Biochemist: The target is bacterial acyl carrier protein, which shuttles growing fatty acid chains between enzymes.

Its sequence: MKEIILSILLSIRPEAEFKQSVNFLEDGYLDSFDIIILVSELEKEFNILIPGEQVSPENFMNISTIVSLLDSLINK

The starting nanobody: QVQLVESGGGLVQAGDSLRLSCAASGRTSGILPAAWFRQAPGKEREFVAAIRWSGGETYYADSVRGRFTISKDNAKNTVNLRMNSLKSEDTAIYYCAAIANTDGSSSSAENFLYYWGQGTQVTVSS

Here is the predicted structure of the unmutated complex.
């Protein structure tokens, strides 16, 4: 799962060091346009719907938080 | 309060073109429409297209790439979706979307506000 998420992140921002980042948004790696793309690509890849209310900085700030969000949506 | 307003929907024939438009009403500082989604009857909402206001980078769903064009109008602060070669499977309610930080000019990501319009119906008959 983490490798797939990293691959999607690098397709959006190939120069960003996502693995080492605790907070993508504070580090300036992603903006609101990038988040829209990221949500769309995650929904397609994992065949899920991410509710708009869960599109939040807390859920999308690093790879670990994204994994937690996806696990909750898939295992539901 | 910010509201996104879509316009330009309607009933057309397969092969026709339509142009959708989206504008923010109310206090619009830092809030720009940036994306289109759609929802067909009995289906979940799906992504259609997005545009970055800085530099104009675009991104499209595979199902519409080459047929739809997202663009922006800097004078009106609007986002448009030109839909060419329409098919019956393009029939849906089309929603405009934006993500904005409403607490100032900071680019920090403390809070996202995910704004959606009410939608505009596009119906493509064969």
């Amino acid at each position: 799962m983490k490798e797939i998420i990293l691959s999607i992140l690098l397709s959006i921002r190939p120069e960003a060091e996502f693995k080492q980042s605790v907070n993508f948004l504070e580090d300036g790696y992603l903006d609101s346009f990038d988040i829209i793309i990221l949500v769309s690509e995650l929904e397609k890849e994992f065949n899920i719907l991410i509710p708009g209310e869960q599109v939040s900085p807390e859920n999308f700030m690093n790879i670990s938080t994204i994994v937690s969000l996806l696990d909750s949506l898939i295992n539901k | 309060q910010v509201q996104l307003v879509e316009s330009g929907g309607g009933l057309v024939q397969a092969g026709d073109s339509l142009r959708l438009s989206c504008a923010a009403s109310g206090r619009t500082s830092g809030i720009l429409p940036a994306a289109w989604f759609r929802q067909a009857p009995g289906k979940e909402r799906e992504f259609v297209a997005a545009i970055r206001w800085s530099g104009g980078e675009t991104y499209y769903a595979d199902s519409v790439r080459g047929r739809f064009t997202i663009s922006k109008d800097n004078a009106k602060n609007t986002v448009n979706l030109r839909m060419n070669s329409l098919k019956s499977e393009d029939t849906a309610i089309y929603y405009c979307a934006a993500i904005a930080n409403t607490d100032g000019s900071s680019s920090s990501a403390e809070n996202f506000l995910y704004y959606w319009g009410q939608g505009t119906q596009v119906t493509v008959s064969s």

Where is the site?

Structural biologist: On a surface of helices and adjoining loops. Structures and outcomes here are all computed, not measured, and reflect how a model rates each variant's interface. Numbering is sequential along each chain, and each trial mutates the parent sequence, the best nanobody so far.

Biochemist: E110->K changes a CDR3 glutamate that grazes target P57 and E58. Is it a predicted improvement?

Structural biologist: No, roughly equal. Lysine makes no lasting contact, so charge probably matters little here.

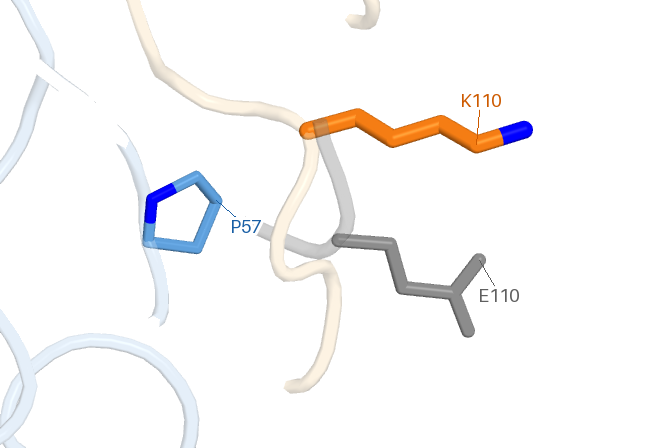
E110->K near target P57, with the old side chain gray, the new one orange and the target blue. Throughout, dashed lines are the polar contacts of just the one model drawn; the text follows the consensus of the predictions, so the two can differ.

Biochemist: CDR3's F112 rests against target L25, I35, S56 and P57. What's the verdict on F112->L?

Structural biologist: No real change in predicted binding. Leucine keeps only P57, but new contacts elsewhere, including a salt bridge from binder E44 to target K76, may compensate.

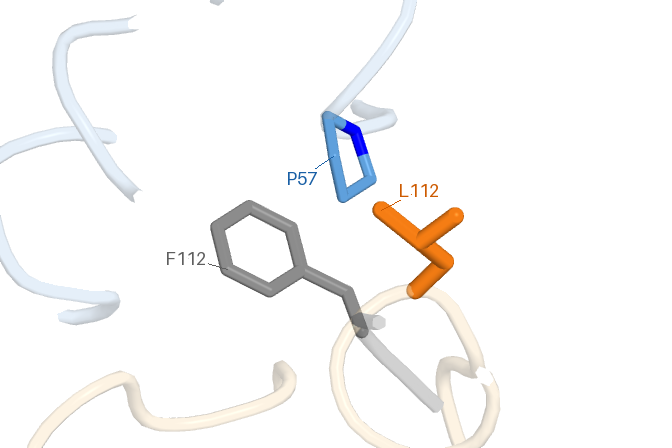
F112->L beside target P57.

Biochemist: CDR2's A50 touches target F33. How would you classify A50->L?

Structural biologist: Predicted binding decreases. No reliable pose emerges; perhaps leucine is too bulky for this parent's arrangement.

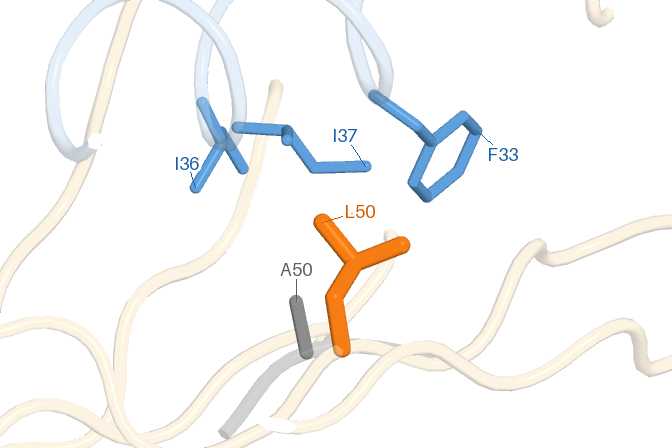
A50->L with target F33, I36 and I37.

Biochemist: In CDR2, I51 grazes target F33, while R52 contacts that ring and forms salt bridges with target D31 and D34, near R13. Would I51->R with R52->W beat the parent sequence?

Structural biologist: Probably not; it is predicted to fall short, with no dependable pose. Losing the salt bridges could explain that, though either mutation may be responsible.

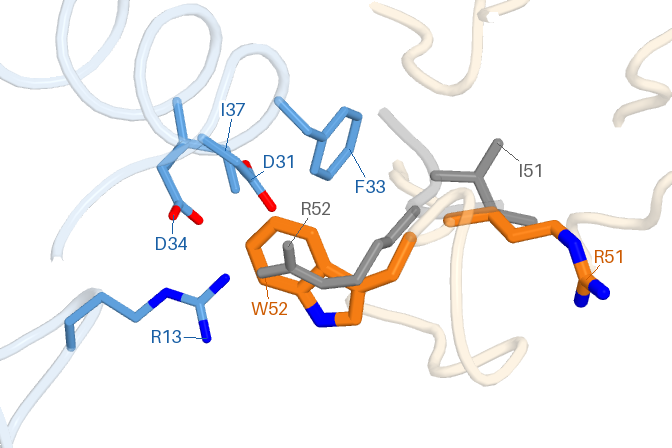
I51->R and R52->W with target R13, D31, F33 and D34.

Biochemist: Summarise F112->W with Y114->K. In CDR3, F112 occupies the patch around target L25, and Y114 touches target G52.

Structural biologist: Predicted binding is unaltered. Tryptophan adds target V55 and F60 and a backbone hydrogen bond to V55, while lysine loses contact. Gain and loss may cancel.

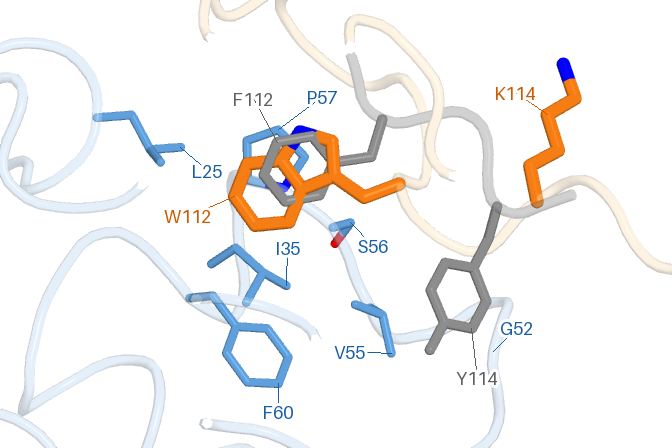
F112->W and Y114->K with target L25, G52, V55 and F60.

Biochemist: R52->L removes those aspartate salt bridges, and I99->K replaces a CDR3 contact with target S32 and I36. Is the pair an improvement?

Structural biologist: No, a predicted step backward, with uncertain docking. Lost charge pairing or a charge against hydrophobic I36 could each hurt.

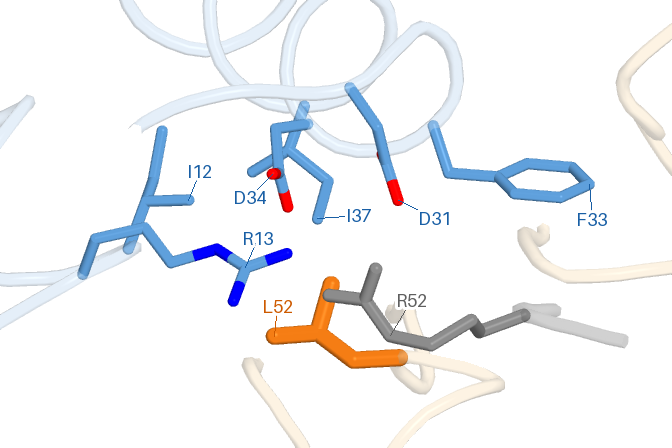
R52->L with target D31, F33 and D34.

Biochemist: In CDR3, S108 has no stable contact and A109 brushes target P57. What's the verdict on S108->H with A109->G?

Structural biologist: Indifferent for modelled binding. Histidine brushes P57 and glycine doesn't, apparently trading one marginal contact for another.

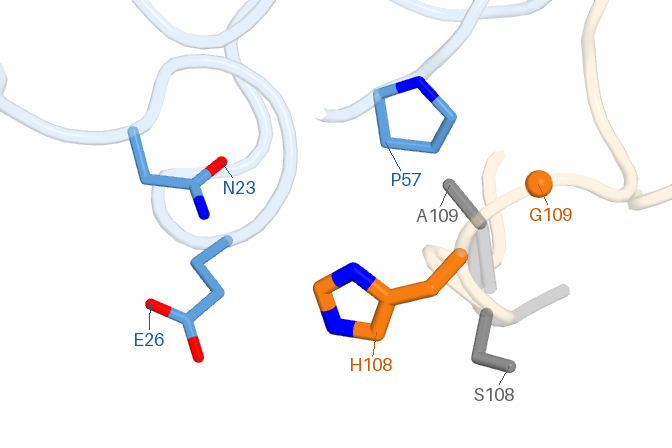
S108->H and A109->G with target N23, E26 and P57.

Biochemist: CDR2's Y59 lies against target F33 and I37 and hydrogen-bonds to E41. Classify Y59->K.

Structural biologist: Predicted binding is unchanged, though the pose shifts. Lysine keeps F33, forms a salt bridge with E41 and hydrogen-bonds to target S40. Repulsion from target K44 may offset those gains.

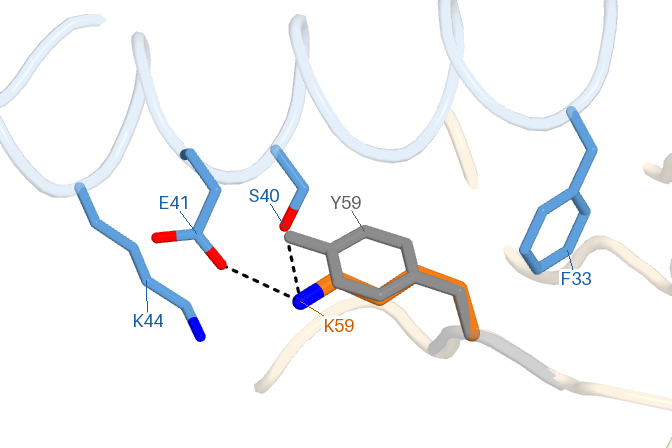
Y59->K with target F33, S40, E41 and K44.

Biochemist: CDR2's E57 also touches target F33. If built, would E57->L beat the parent sequence?

Structural biologist: Probably not; they are predicted to be even. Leucine keeps that contact, suggesting the charge is dispensable.

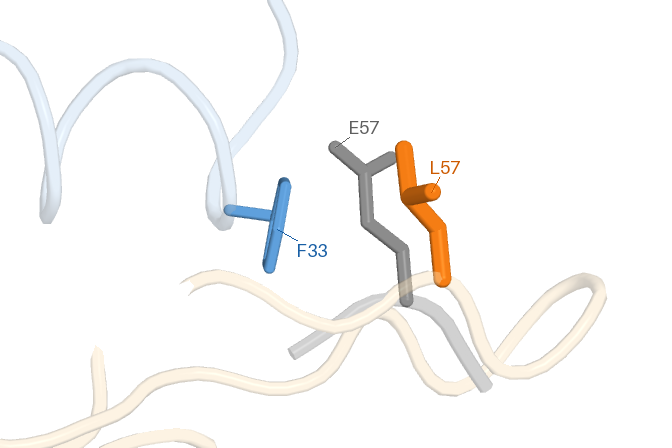
E57->L beside target F33.

Biochemist: Summarise E57->D with I99->L, where glutamate meets target F33 and isoleucine meets target S32 and I36.

Structural biologist: Expected binding is unaltered. Aspartate only grazes F33, and leucine keeps just S32. Binder Y114 picks up I36, possibly compensating.

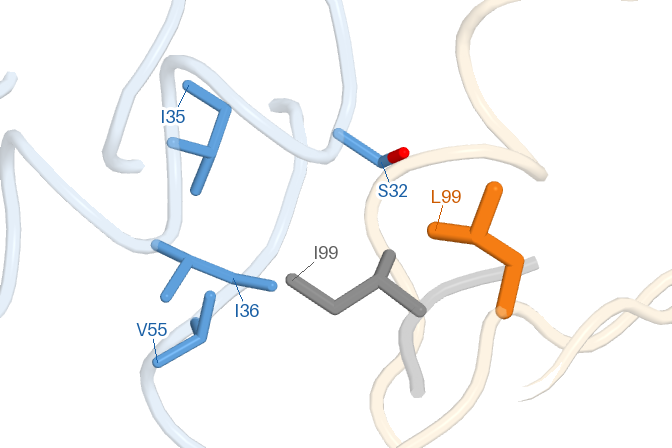
I99->L with target S32, I35 and I36.

Biochemist: CDR1's P33 lacks a steady contact, and CDR3's A109 skims target P57. Does P33->V with A109->L improve on the parent sequence?

Structural biologist: Yes, predicted binding improves, and both mutations carry forward. In a shifted pose, valine meets target S32, F33 and I36, leucine meets target D31 and S32, and binder R45 forms a salt bridge with target E43. The added packing plausibly outweighs binder R52 losing target D34, but neither mutation can take sole credit.

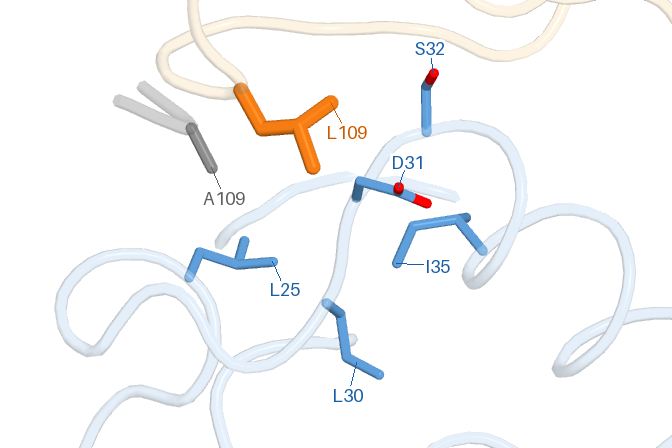
A109->L with target L25, D31 and S32.

Biochemist: Binder Y59 now touches target F33, while binder Y114 covers target I36, V39, G52 and V55. What's the verdict on Y59->L with Y114->R?

Structural biologist: Unfavorable: weaker predicted binding. Leucine reaches target F33, I36 and I37, but arginine finds no stable partner. Its charge probably suits that nonpolar patch poorly, though its effect isn't isolated.

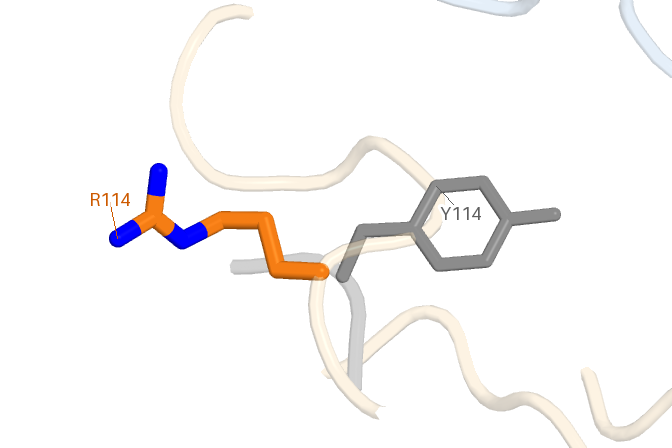
Y114->R, with the old binder overlaid on the new pose and no target residue close enough to draw.

Biochemist: Classify L109->R, which replaces the new leucine against target D31 and S32.

Structural biologist: Modelled binding decreases. Arginine merely brushes target L25 and E26 rather than pairing with D31. The pose shifts, and binder A35 and F37 lose target I36, so leucine may help seat the whole interface.

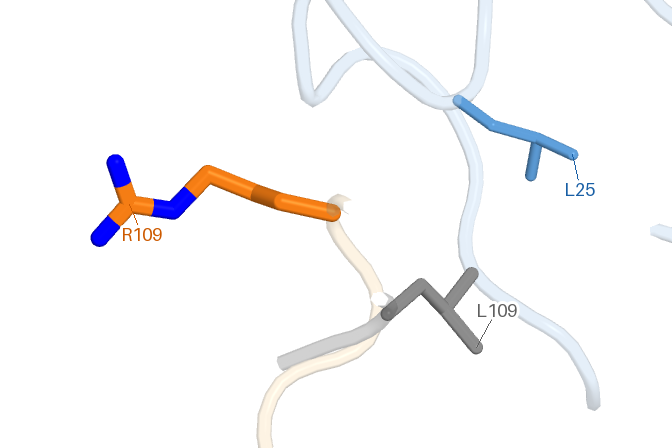
L109->R near target L25.

Biochemist: Y114->L alone replaces the tyrosine over target I36, V39, G52 and V55. Would it beat the parent sequence?

Structural biologist: Most likely, yes. The predicted gain is large, and this becomes the parent sequence. Leucine nestles against G52 and V55 and forms backbone-to-backbone hydrogen bonds with both, while binder F47's backbone bonds to target S40. The smaller hydrophobic side chain probably lets the main chains approach.

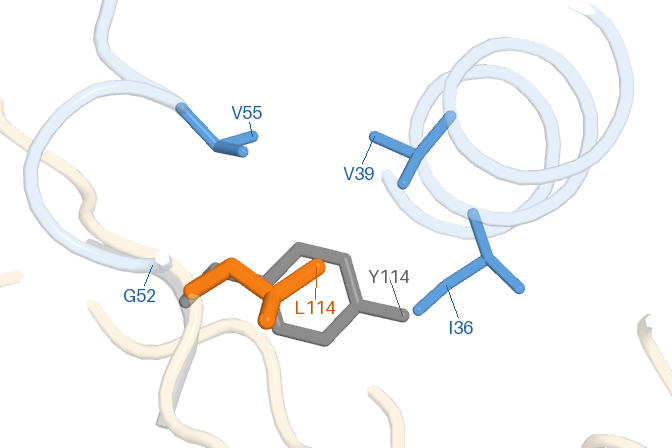
Y114->L with target I36, V39, G52 and V55.

Biochemist: Summarise L32->A with L114->I. CDR1's L32 touches target S32, and binder L114 makes those backbone bonds.

Structural biologist: Predicted binding is greatly reduced. Alanine scarcely reaches S32, isoleucine keeps V55 but neither bond, and the shifted binder loses several contacts with target I36. Isoleucine's branching next to the backbone may hinder the pairing, though trimming L32 could also matter.

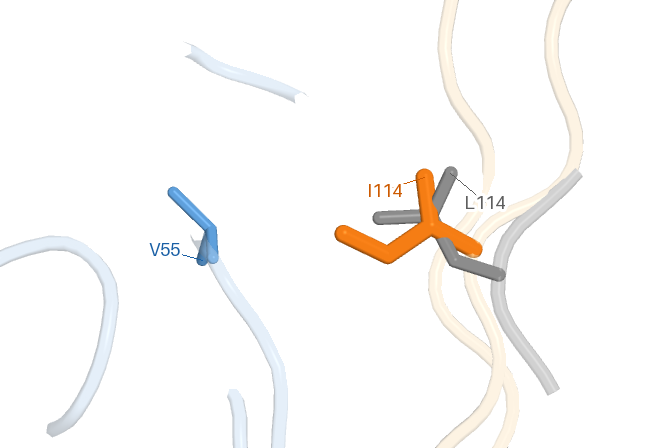
L114->I beside target V55.

Biochemist: Binder I99 now sits against target I35 and I36. Is I99->L alone an improvement?

Structural biologist: No, roughly equal in the prediction. Leucine contacts target S32 and I35, so either branching pattern seems acceptable here.

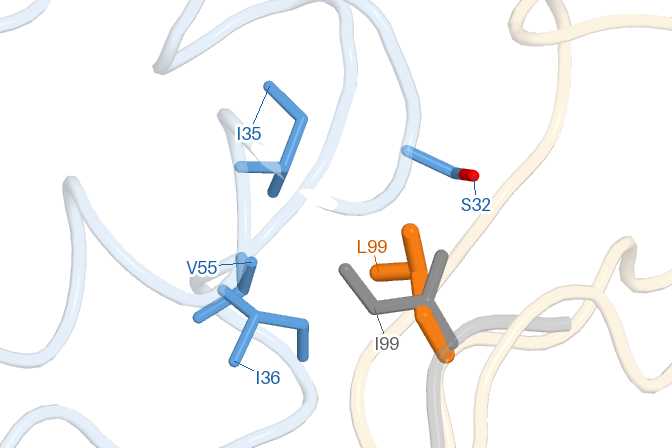
I99->L with target S32, I35, I36 and V55.

Biochemist: Binder A50 and E57 both touch target F33. What's the verdict on A50->L with E57->I?

Structural biologist: No real change in expected binding. Leucine spans target F33, I36 and I37, while isoleucine disengages. The earlier penalty for A50->L therefore seems to depend on context, either the altered parent or the accompanying mutation.

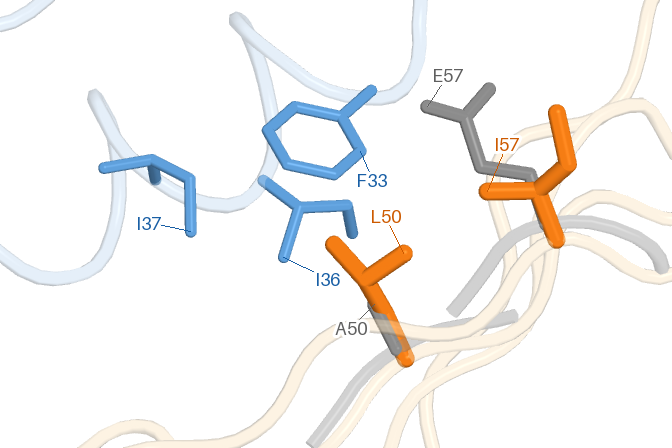
A50->L and E57->I with target F33, I36 and I37.

Biochemist: Classify E57->D with L113->G. The glutamate touches target F33, and CDR3's L113 lies along target E53 and S56.

Structural biologist: Predicted binding decreases sharply. Aspartate grazes F33, glycine grazes target V55, and binder L114 loses its hydrogen bond to target G52. Since E57->D is tolerated in an earlier pairing, glycine is the likelier cause, perhaps by removing packing and loosening the loop.

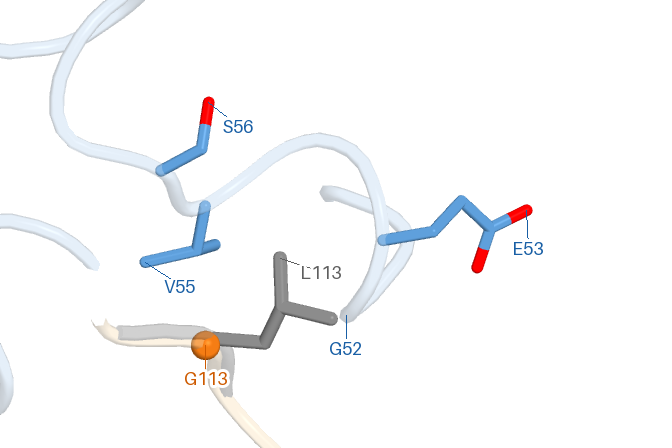
L113->G with target G52, E53, V55 and S56.

Biochemist: Which design is best overall?

Structural biologist: The one carrying P33->V, A109->L and Y114->L. It is predicted to bind far better than the start, with a confidently modelled interface.

Its sequence: QVQLVESGGGLVQAGDSLRLSCAASGRTSGILVAAWFRQAPGKEREFVAAIRWSGGETYYADSVRGRFTISKDNAKNTVNLRMNSLKSEDTAIYYCAAIANTDGSSSSLENFLLYWGQGTQVTVSS

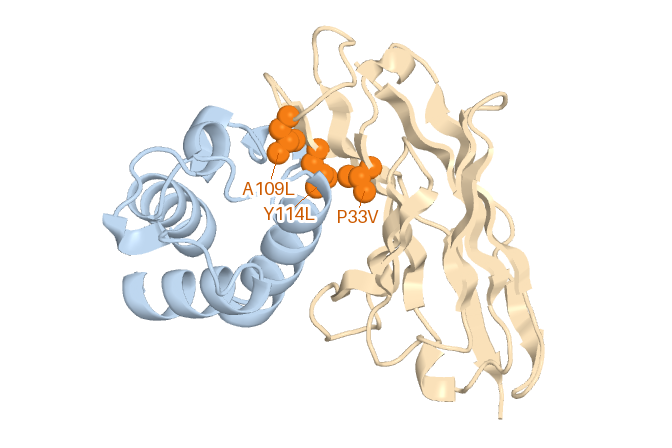
The final complex, target pale blue and binder pale orange, with mutated side chains as orange spheres.

Biochemist: So what does this target want from a binder?

Structural biologist: The predictions favor hydrophobic packing combined with backbone pairing. The clearest preference is leucine at binder position 114, whose backbone bonds to target G52 and V55, with binder L113 alongside. Binder V33 and L109 together cover target D31, S32, F33 and I36, supported by framework aromatics F37 and F47. Binder arginines R52 and R45 pair with target D31 and E43, respectively.

Binder positions 99 and 112 accept other hydrophobic side chains, and 57 appears permissive. The predictions argue against arginine at 109. Less certainly, because the evidence comes from paired mutations, they also disfavor losing R52, trimming L32, lysine at 99, glycine at 113, and arginine or isoleucine at 114.